# Designing a minibinder for a putative 3-methyladenine DNA glycosylase

The target is a putative 3-methyladenine DNA glycosylase from Geomicrobium.

Target sequence: MLPRTFYERPTLDVAPELIGKVLTIIHDDGTHLKGRIVEVEAYIGPNDQASHTYGGKQTVRNQSMFKQGGTAYVYIIYGLHHCMNVVTRGAGKPEGVLIRAVEPLEGIESMSKQRYGKPIEDLTRRERLNLTNGPGKFGQAFGISRDEMDGHDFCSSTLFLEDGERGTVLRSKRIGIPNSGEAKEYLWRFYEANNPYVSKHPNETE

Starting binder: GILERLEEILKALKKALKEAKKLREKAYKAAQEGKGEEFRNLYVFLDFIVDRIGSAIDFVEEQIKKVKNQ

Folding the sequences together gives this model.
């Protein structure tokens, strides 16, 4: 289990180091899910127009971003899709890292049911890769919900990160962020080279 | 016939896939241009839509193969 001090560092140092870490989620029903993180996106708070905390404003939605490093911040898109962030730095410094994609390791039958409503043997190759190759897809596959996990501690027995095998880490522009002069020139998206679970982009091979 | 209906459905799904991918690209570009978080959210949603249409296409293609092998 990674210690609190891992998360309470500069966000742009934490983000690339998250690549290769193994995420474990243990649900109340005893379901164990594991995935190796292969793509993340850093958000640096008040100075980042793509961040939910741009301008330093604290809202009902983003309260978890202001907590200690290692806090989960989970938000909902259109009332349907959950995205999970890892808070970095420290309390009162609203920065974090969005987990965009994982390589599934354990609990894949549960992920298949959550994502497609069918057993794993009925998935096409495309569907197997699409289990967890995007931030909302990862959230759905792992059963991530705001009600249960927003504000949860990544230094806990039911949600935690561990060291794992790490490939070559590459950097690129964040997918789907607002385009600012500084944001355009920053490579804030980090991903593992040659991993088929890295999310698709309009200009990437599908 | 059943085959003709399946082939018509497949054609419609492929057209829908093409349109969904175009909309996803527009949402991505709008988000990249700083037009608001709603376009990032739309991109994530359309990425799900593209995935679902892809699954529907996979299913229909499988059914066409089964009908042709009878």
């Amino acid at each position: 289990m990674l210690p609190r001090t891992f998360y309470e560092r500069p966000t742009l140092d934490v983000a690339p180091e998250l690549i290769g870490k193994v995420l474990t989620i243990i649900h109340d029903d005893g379901t164990h899910l594991k995935g190796r993180i292969v793509e993340v996106e850093a958000y640096i708070g008040p100075n980042d127009q793509a961040s939910h905390t741009y301008g330093g404003k604290q809202t009902v939605r983003n309260q978890s971003m202001f907590k200690q490093g290692g806090t989960a911040y989970v938000y909902i898109i259109y009332g349907l899709h959950h995205c999970m962030n890892v808070v970095t730095r420290g309390a009162g410094k609203p920065e974090g890292v969005l987990i965009r994609a994982v390589e599934p390791l354990e609990g894949i039958e549960s992920m298949s049911k959550q994502r497609y409503g069918k057993p794993i043997e009925d998935l096409t190759r495309r569907e197997r890769l699409n289990l967890t190759n995007g931030p909302g897809k990862f959230g759905q596959a792992f059963g991530i919900s705001r009600d249960e996990m927003d504000g949860h501690d990544f230094c806990s027995s039911t949600l935690f990160l561990e060291d794992g095998e790490r490939g070559t880490v590459l950097r690129s522009k964040r997918i789907g962020i607002p385009n600012s002069g500084e944001a355009k020139e920053y490579l804030w998206r980090f991903y593992e080279a040659n991993n088929p679970y890295v999310s698709k982009h309009p200009n990437e091979t599908e | 016939g059943i085959l003709e209906r399946l082939e018509e459905i497949l054609k419609a799904l492929k057209k829908a896939l093409k349109e969904a991918k175009k909309l996803r690209e527009k949402a991505y570009k709008a988000a990249q241009e700083g037009k608001g978080e709603e376009f990032r959210n739309l991109y994530v949603f359309l990425d799900f839509i593209v995935d679902r249409i892809g699954s529907a296409i996979d299913f229909v293609e499988e059914q066409i193969k089964k009908v042709k092998n009878q």

All structures and binding effects here are a model's predictions, presumably reasonable, but never measured.

## The binder's first helix

Binder L17 has no steady contact, while Y28 rests on target I175, G176, H201 and P202. Is L17W+Y28F affinity-enhancing, affinity-reducing or neutral?

It is predicted to be affinity-reducing, and the mutant has no reliable pose. Either the added bulk or the lost hydroxyl could be responsible.

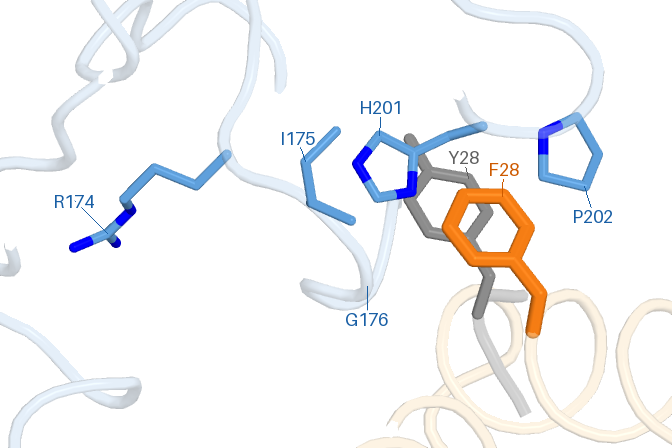
Y28F near target I175, G176, H201 and P202, with the old side chain gray, the new one orange and target residues blue. In every panel, a dashed line is a polar contact in that particular model; a bond that most other predictions lack is treated as absent in the text.

Is the effect of L17W alone, at that same non-contacting position, positive, negative or null?

The predicted effect is positive, and this mutant becomes the parent sequence, the base for further substitutions. W17 only grazes target R126, too little to explain the gain. Binder D47 now packs against target K137, and Y28 leaves P202. The earlier loss therefore seems to have involved Y28F.

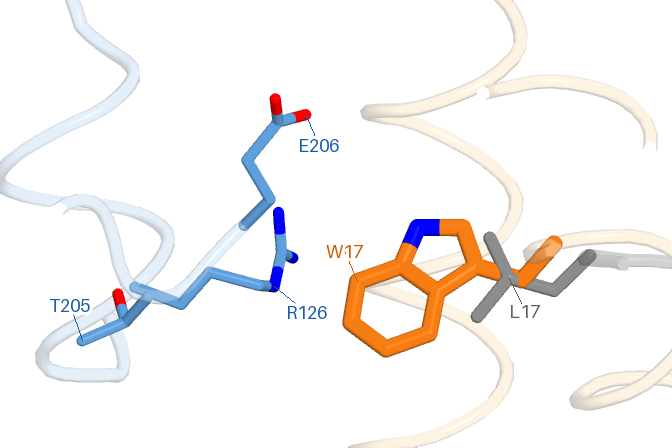
L17W near target R126, T205 and E206.

## Around target I77, R115 and R126

Binder E33 brushes the target's R174 to I177 stretch, and V44 packs against target I77 and H81. How does E33H+V44E change binding?

It sharply erodes predicted binding, leaving no dependable pose. Burying a carboxylate against isoleucine is probably costly, though H33 may contribute.

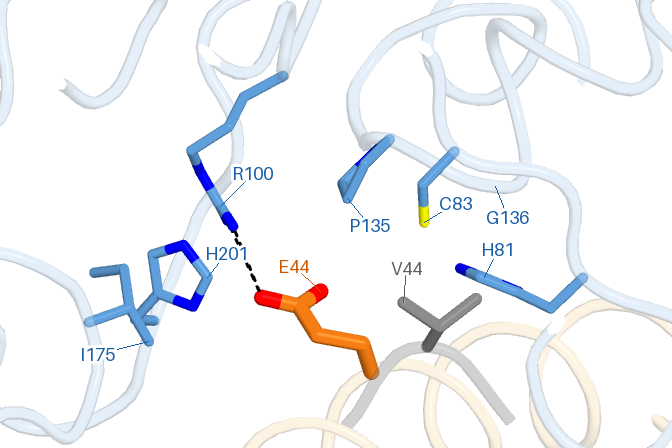
V44E among target H81, C83, P135 and G136.

Binder K21 has no steady partner, and G54 lies just within reach of target R126. How does K21E+G54Q stack up against the parent sequence?

It falls far behind in predicted binding and finds no settled pose. Charge reversal and crowding near R126 are both possible causes.

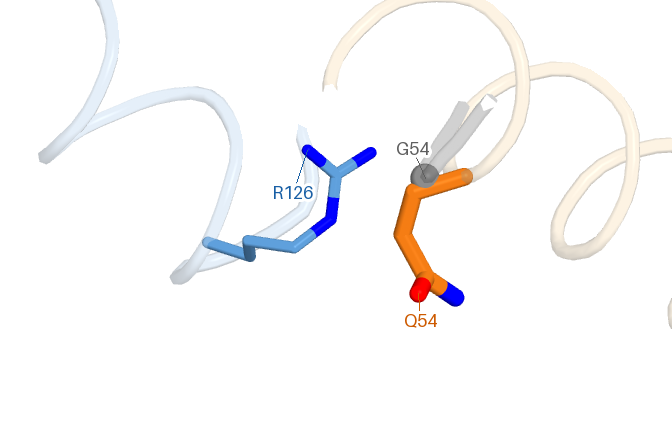
G54Q beside target R126.

Binder K21 is free, R24 sits near the like charge of target K137, and R52 hydrogen-bonds to the backbone of target R115. Does K21E+R24T+R52M enhance affinity, reduce it or neither?

Predicted affinity drops steeply, with no credible pose. Removing positive charges might have eased repulsion, but methionine cannot replace arginine's side-chain hydrogen bond.

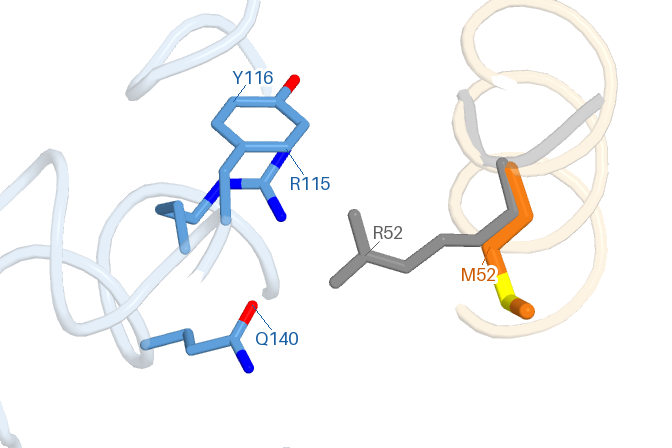
R52M, overlaid on the parent's pose, near target R115, Y116 and Q140.

Binder R24 neighbors target K137, R40 packs on target Y43, and S55 hydrogen-bonds to target R126 and E127. Which way does R24H+R40I+S55Y move affinity?

The computed effect is strongly negative, and the pose is uncertain. Tyrosine may be too large for the serine's polar niche, but the three substitutions cannot be separated.

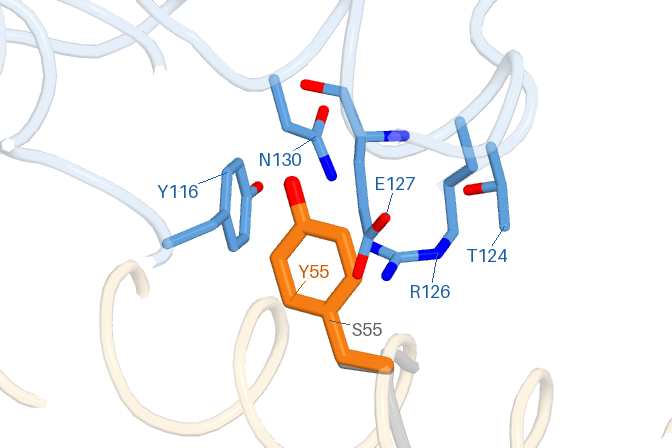
S55Y, overlaid on the parent's pose, near target T124, R126 and E127.

## The edges of the interface

Binder K21 has no steady contact, and Y28 now lightly touches target E41, R100 and R189. What does K21E+Y28F do to binding?

It badly erodes modelled binding, with no trustworthy pose. Both substitutions have appeared in weaker mutants before, so neither can be singled out.

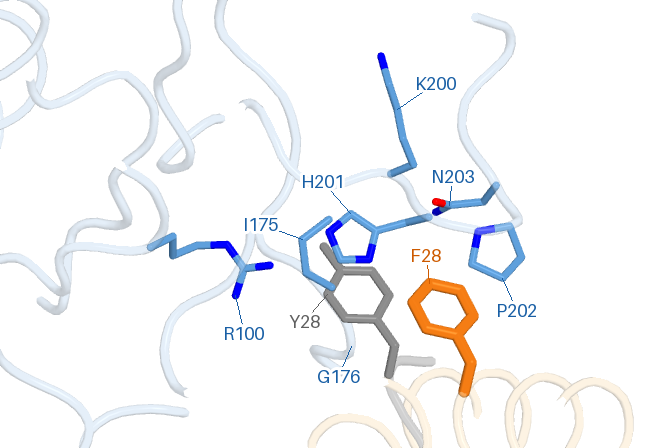
Y28F near target R100, I175, H201 and P202.

Binder E25 lacks a steady partner, while E37 forms a salt bridge with target R61. Where does E25R+E37R stand against the parent sequence?

It is predicted to trail far behind, without a convincing pose. Arginine at 37 would turn attraction to R61 into repulsion, a plausible part of the loss.

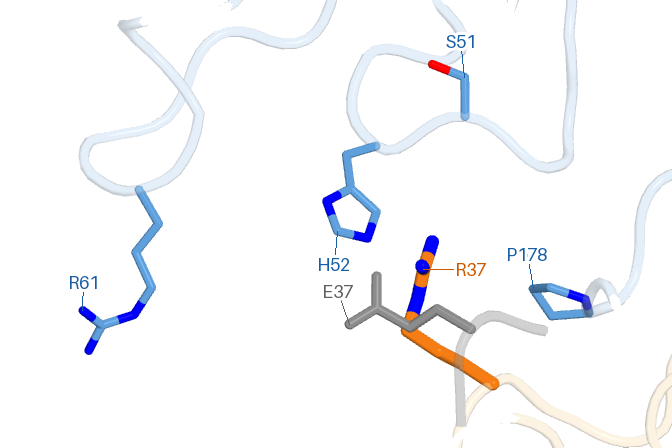
E37R near target S51, H52 and R61.

Binder G54 only skims target R126. Is G54Q by itself enhancing, reducing or neutral for affinity?

It greatly reduces predicted affinity. Q54 packs against R126, but the binder shifts, and its Q32 and R40 lose contact with target E41 and Y43, respectively. Glycine probably allows a close approach that glutamine obstructs. This substitution could account for the K21E+G54Q result on its own.

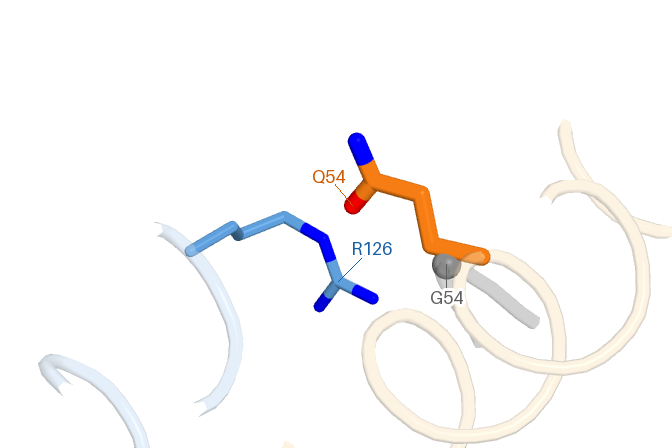
G54Q and target R126.

Binder R24 lies near the positive charge of target K137. Is the effect of R24M positive, negative or null?

It is negative in the prediction. M24 finds no steady contact, the pose moves, and binder E37 loses its salt bridge to target R61. Removing an apparent repulsion does not help, perhaps because the arginine indirectly supports the binder's placement.

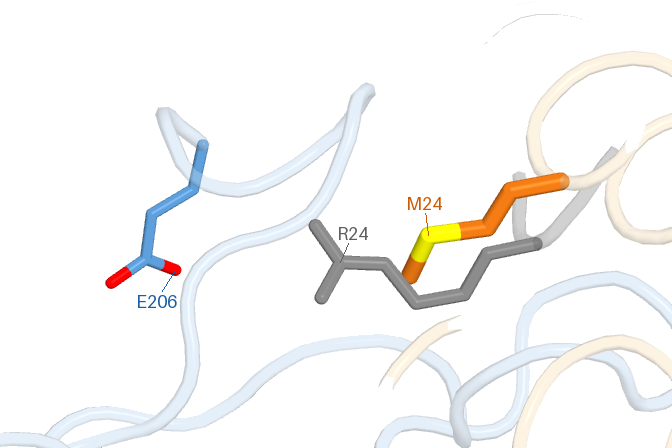
R24M with target E206.

Binder E25 is unpartnered, E33 grazes target R174 to I177, and F45 packs on target Y78. How is binding altered by E25D+E33K+F45Y?

Predicted binding weakens. D25 reaches target P202 and Y45 adds L80 to its Y78 contact, but K33 has no steady partner. Binder V44 and D47 also lose packing on target H81 and K137, respectively, which may outweigh the peripheral gains.

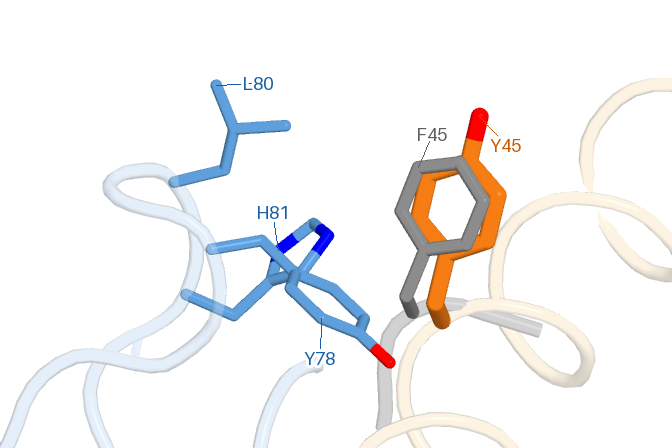
F45Y beside target Y78, L80 and H81.

## Around target R115, R100 and K137

Binder R52 hydrogen-bonds to the backbone of target R115, despite their like charges. How does R52M alone compare with the parent sequence?

It lands far behind in predicted binding, and no reliable pose emerges. The hydrogen bond appears to be worth more than the repulsion costs. This substitution would suffice to explain the earlier triple mutant that contained it.

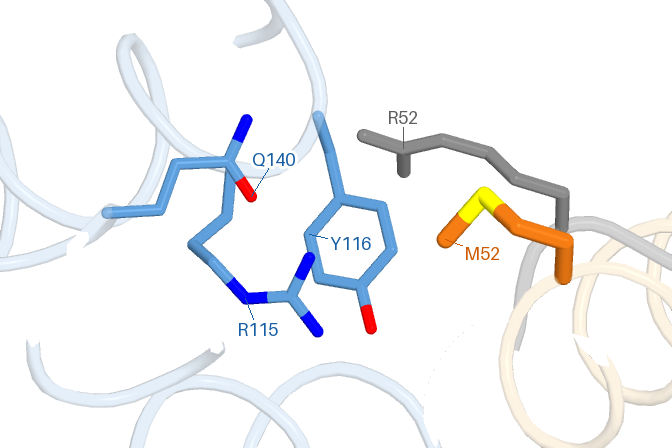
R52M, placed on the parent's pose, beside target R115, Y116 and Q140.

Binder E33 skims target R174 to I177, while binder Y43 hydrogen-bonds to target R100 and packs on P135. Does E33D+Y43E raise affinity, lower it or leave it alone?

It raises predicted affinity and becomes the parent sequence. Binder E43 forms a salt bridge with R100, while D33 remains marginal. Binder E25 also engages target H201, and Y28 packs on R189. The new charge pair is the likeliest reason, although neither substitution is tested alone.

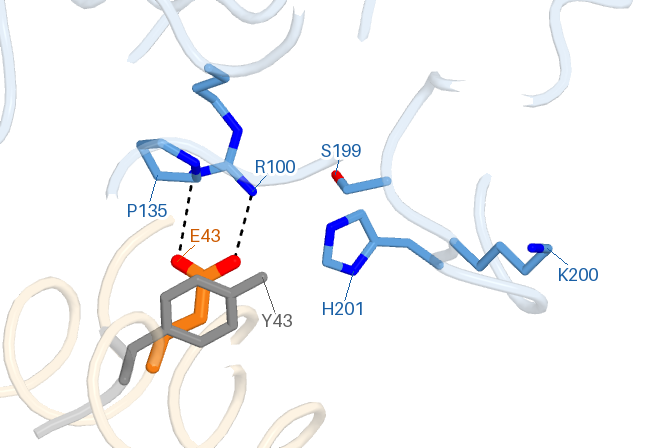
Y43E near target R100, P135 and H201.

Binder R24 is near target K137, E37 hydrogen-bonds to target Q49 and H52, and R40 does so to target Y43, A50 and H52. What sign does the effect of R24Y+E37Y+R40G take?

It is computed to be heavily negative. The binder shifts: Y24 meets target H201 and P202, Y37 just reaches P178, and G40 makes a backbone hydrogen bond with G176. These contacts apparently cannot replace the polar network around H52.

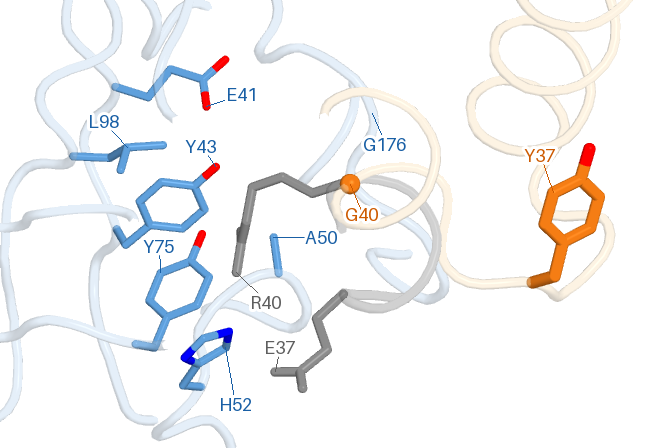
R40G and E37Y near target E41, Y43, A50 and H52.

Binder D47 packs against target K137 and forms a salt bridge with it. What happens to binding with D47T?

Expected binding falls sharply, and the pose becomes unreliable. Threonine is uncharged and branched, so the lost salt bridge is the probable cause.

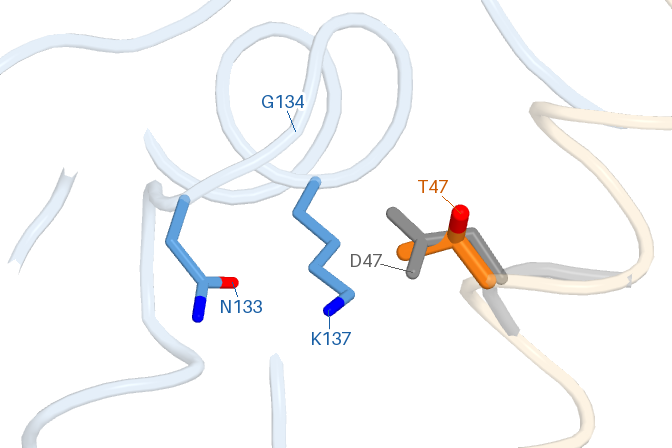
D47T, overlaid on the parent's pose, near target N133, G134 and K137.

## Around target Y78, H201 and Y116

Binder A31 grazes target L187, V44 packs on target I77 and C83, and F45 rests on target Y78. How does A31E+V44I+F45V measure up to the parent sequence?

It is far behind in modelled binding, with no secure pose. Valine may be too short to reach Y78, though crowding by I44 or the charge of E31 could also matter.

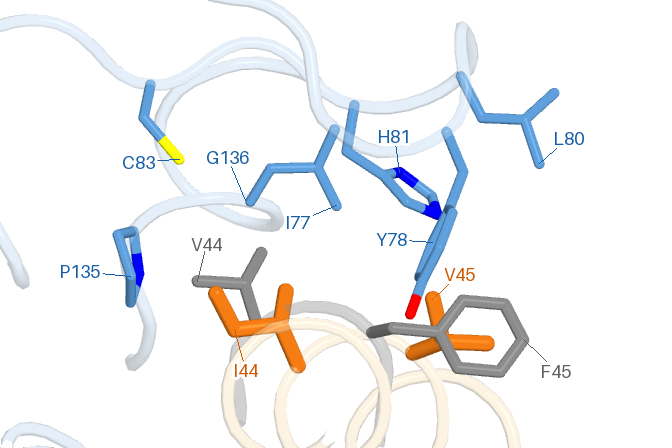
V44I and F45V near target I77, Y78, H81 and C83.

Binder Y28 packs on target R100, R189, H201 and E204, hydrogen-bonding to the last. Binder K29 is free, and E37 bonds to target Q49 and H52. Is Y28F+K29R+E37N affinity-enhancing, affinity-reducing or neutral?

It is predicted to enhance affinity and is carried forward as the parent sequence. F28 keeps its packing except on E204, R29 hydrogen-bonds to the backbone of target P202, and N37 retains H52. The new bond may help, but credit cannot be divided. Y28F featured in earlier losses, so its effect may depend on its surroundings.

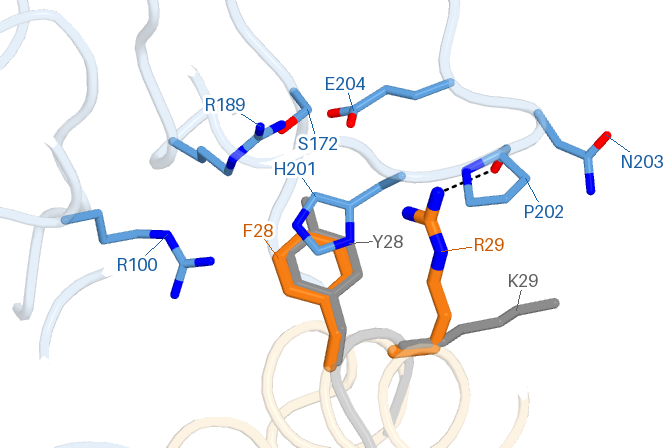
Y28F and K29R near target R100, R189, H201 and P202.

Binder N41 packs on target I77 and Y78, while D51 forms a salt bridge with target R115 and hydrogen-bonds to Y116 and N130. Is the effect of N41T+D51E positive, negative or null?

The predicted effect is strongly negative. T41 keeps the same partners. E51 holds R115 and Y116 and touches target K137, but loses the N130 hydrogen bond, and binder F48 leaves target Q140. Glutamate may be too long here, though T41 is not ruled out.

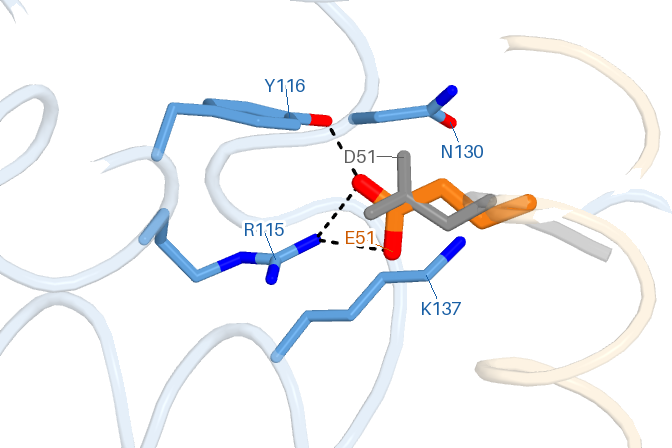
D51E among target R115, Y116, N130 and K137.

## The interface as a whole

The best design carries L17W+Y28F+K29R+E33D+E37N+Y43E. Its predicted binding is far better than the starting binder's, and its interface is modelled with confidence.

Final binder: GILERLEEILKALKKAWKEAKKLREKAFRAAQDGKGNEFRNLEVFLDFIVDRIGSAIDFVEEQIKKVKNQ

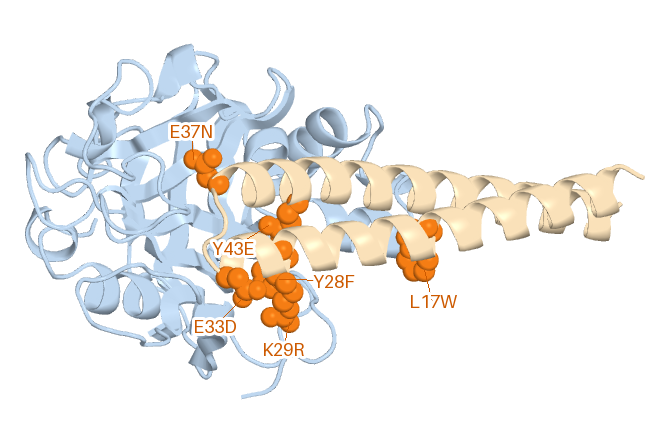
The final complex, with the target pale blue, the binder pale orange and substituted side chains as orange spheres.

The predictions favor acidic binder residues facing the target's positive charges: E43 at R100, D47 at K137, D51 at R115 and D58 at R126. Nonpolar binder residues V44, F45 and F48 cover the target surface around I77, Y78, H81 and G136, though their individual contributions are untested.

At the edges, the favored binder places an aromatic ring at 28 against target R189 and H201, with R29 reaching P202. Its N37 and R40 supply polar contacts to target H52, E41 and Y43, and its small S55 bonds to E127. Tryptophan is favored at binder position 17, for reasons the contacts leave unclear.

The clearest things to avoid, by these predictions, are removing the charge at binder position 47, replacing G54 with a long side chain, and swapping R24 or R52 for methionine merely because a like charge is nearby. Evidence from combined substitutions also cautions against a charge at 44, a large ring at 55 and a longer acid at 51.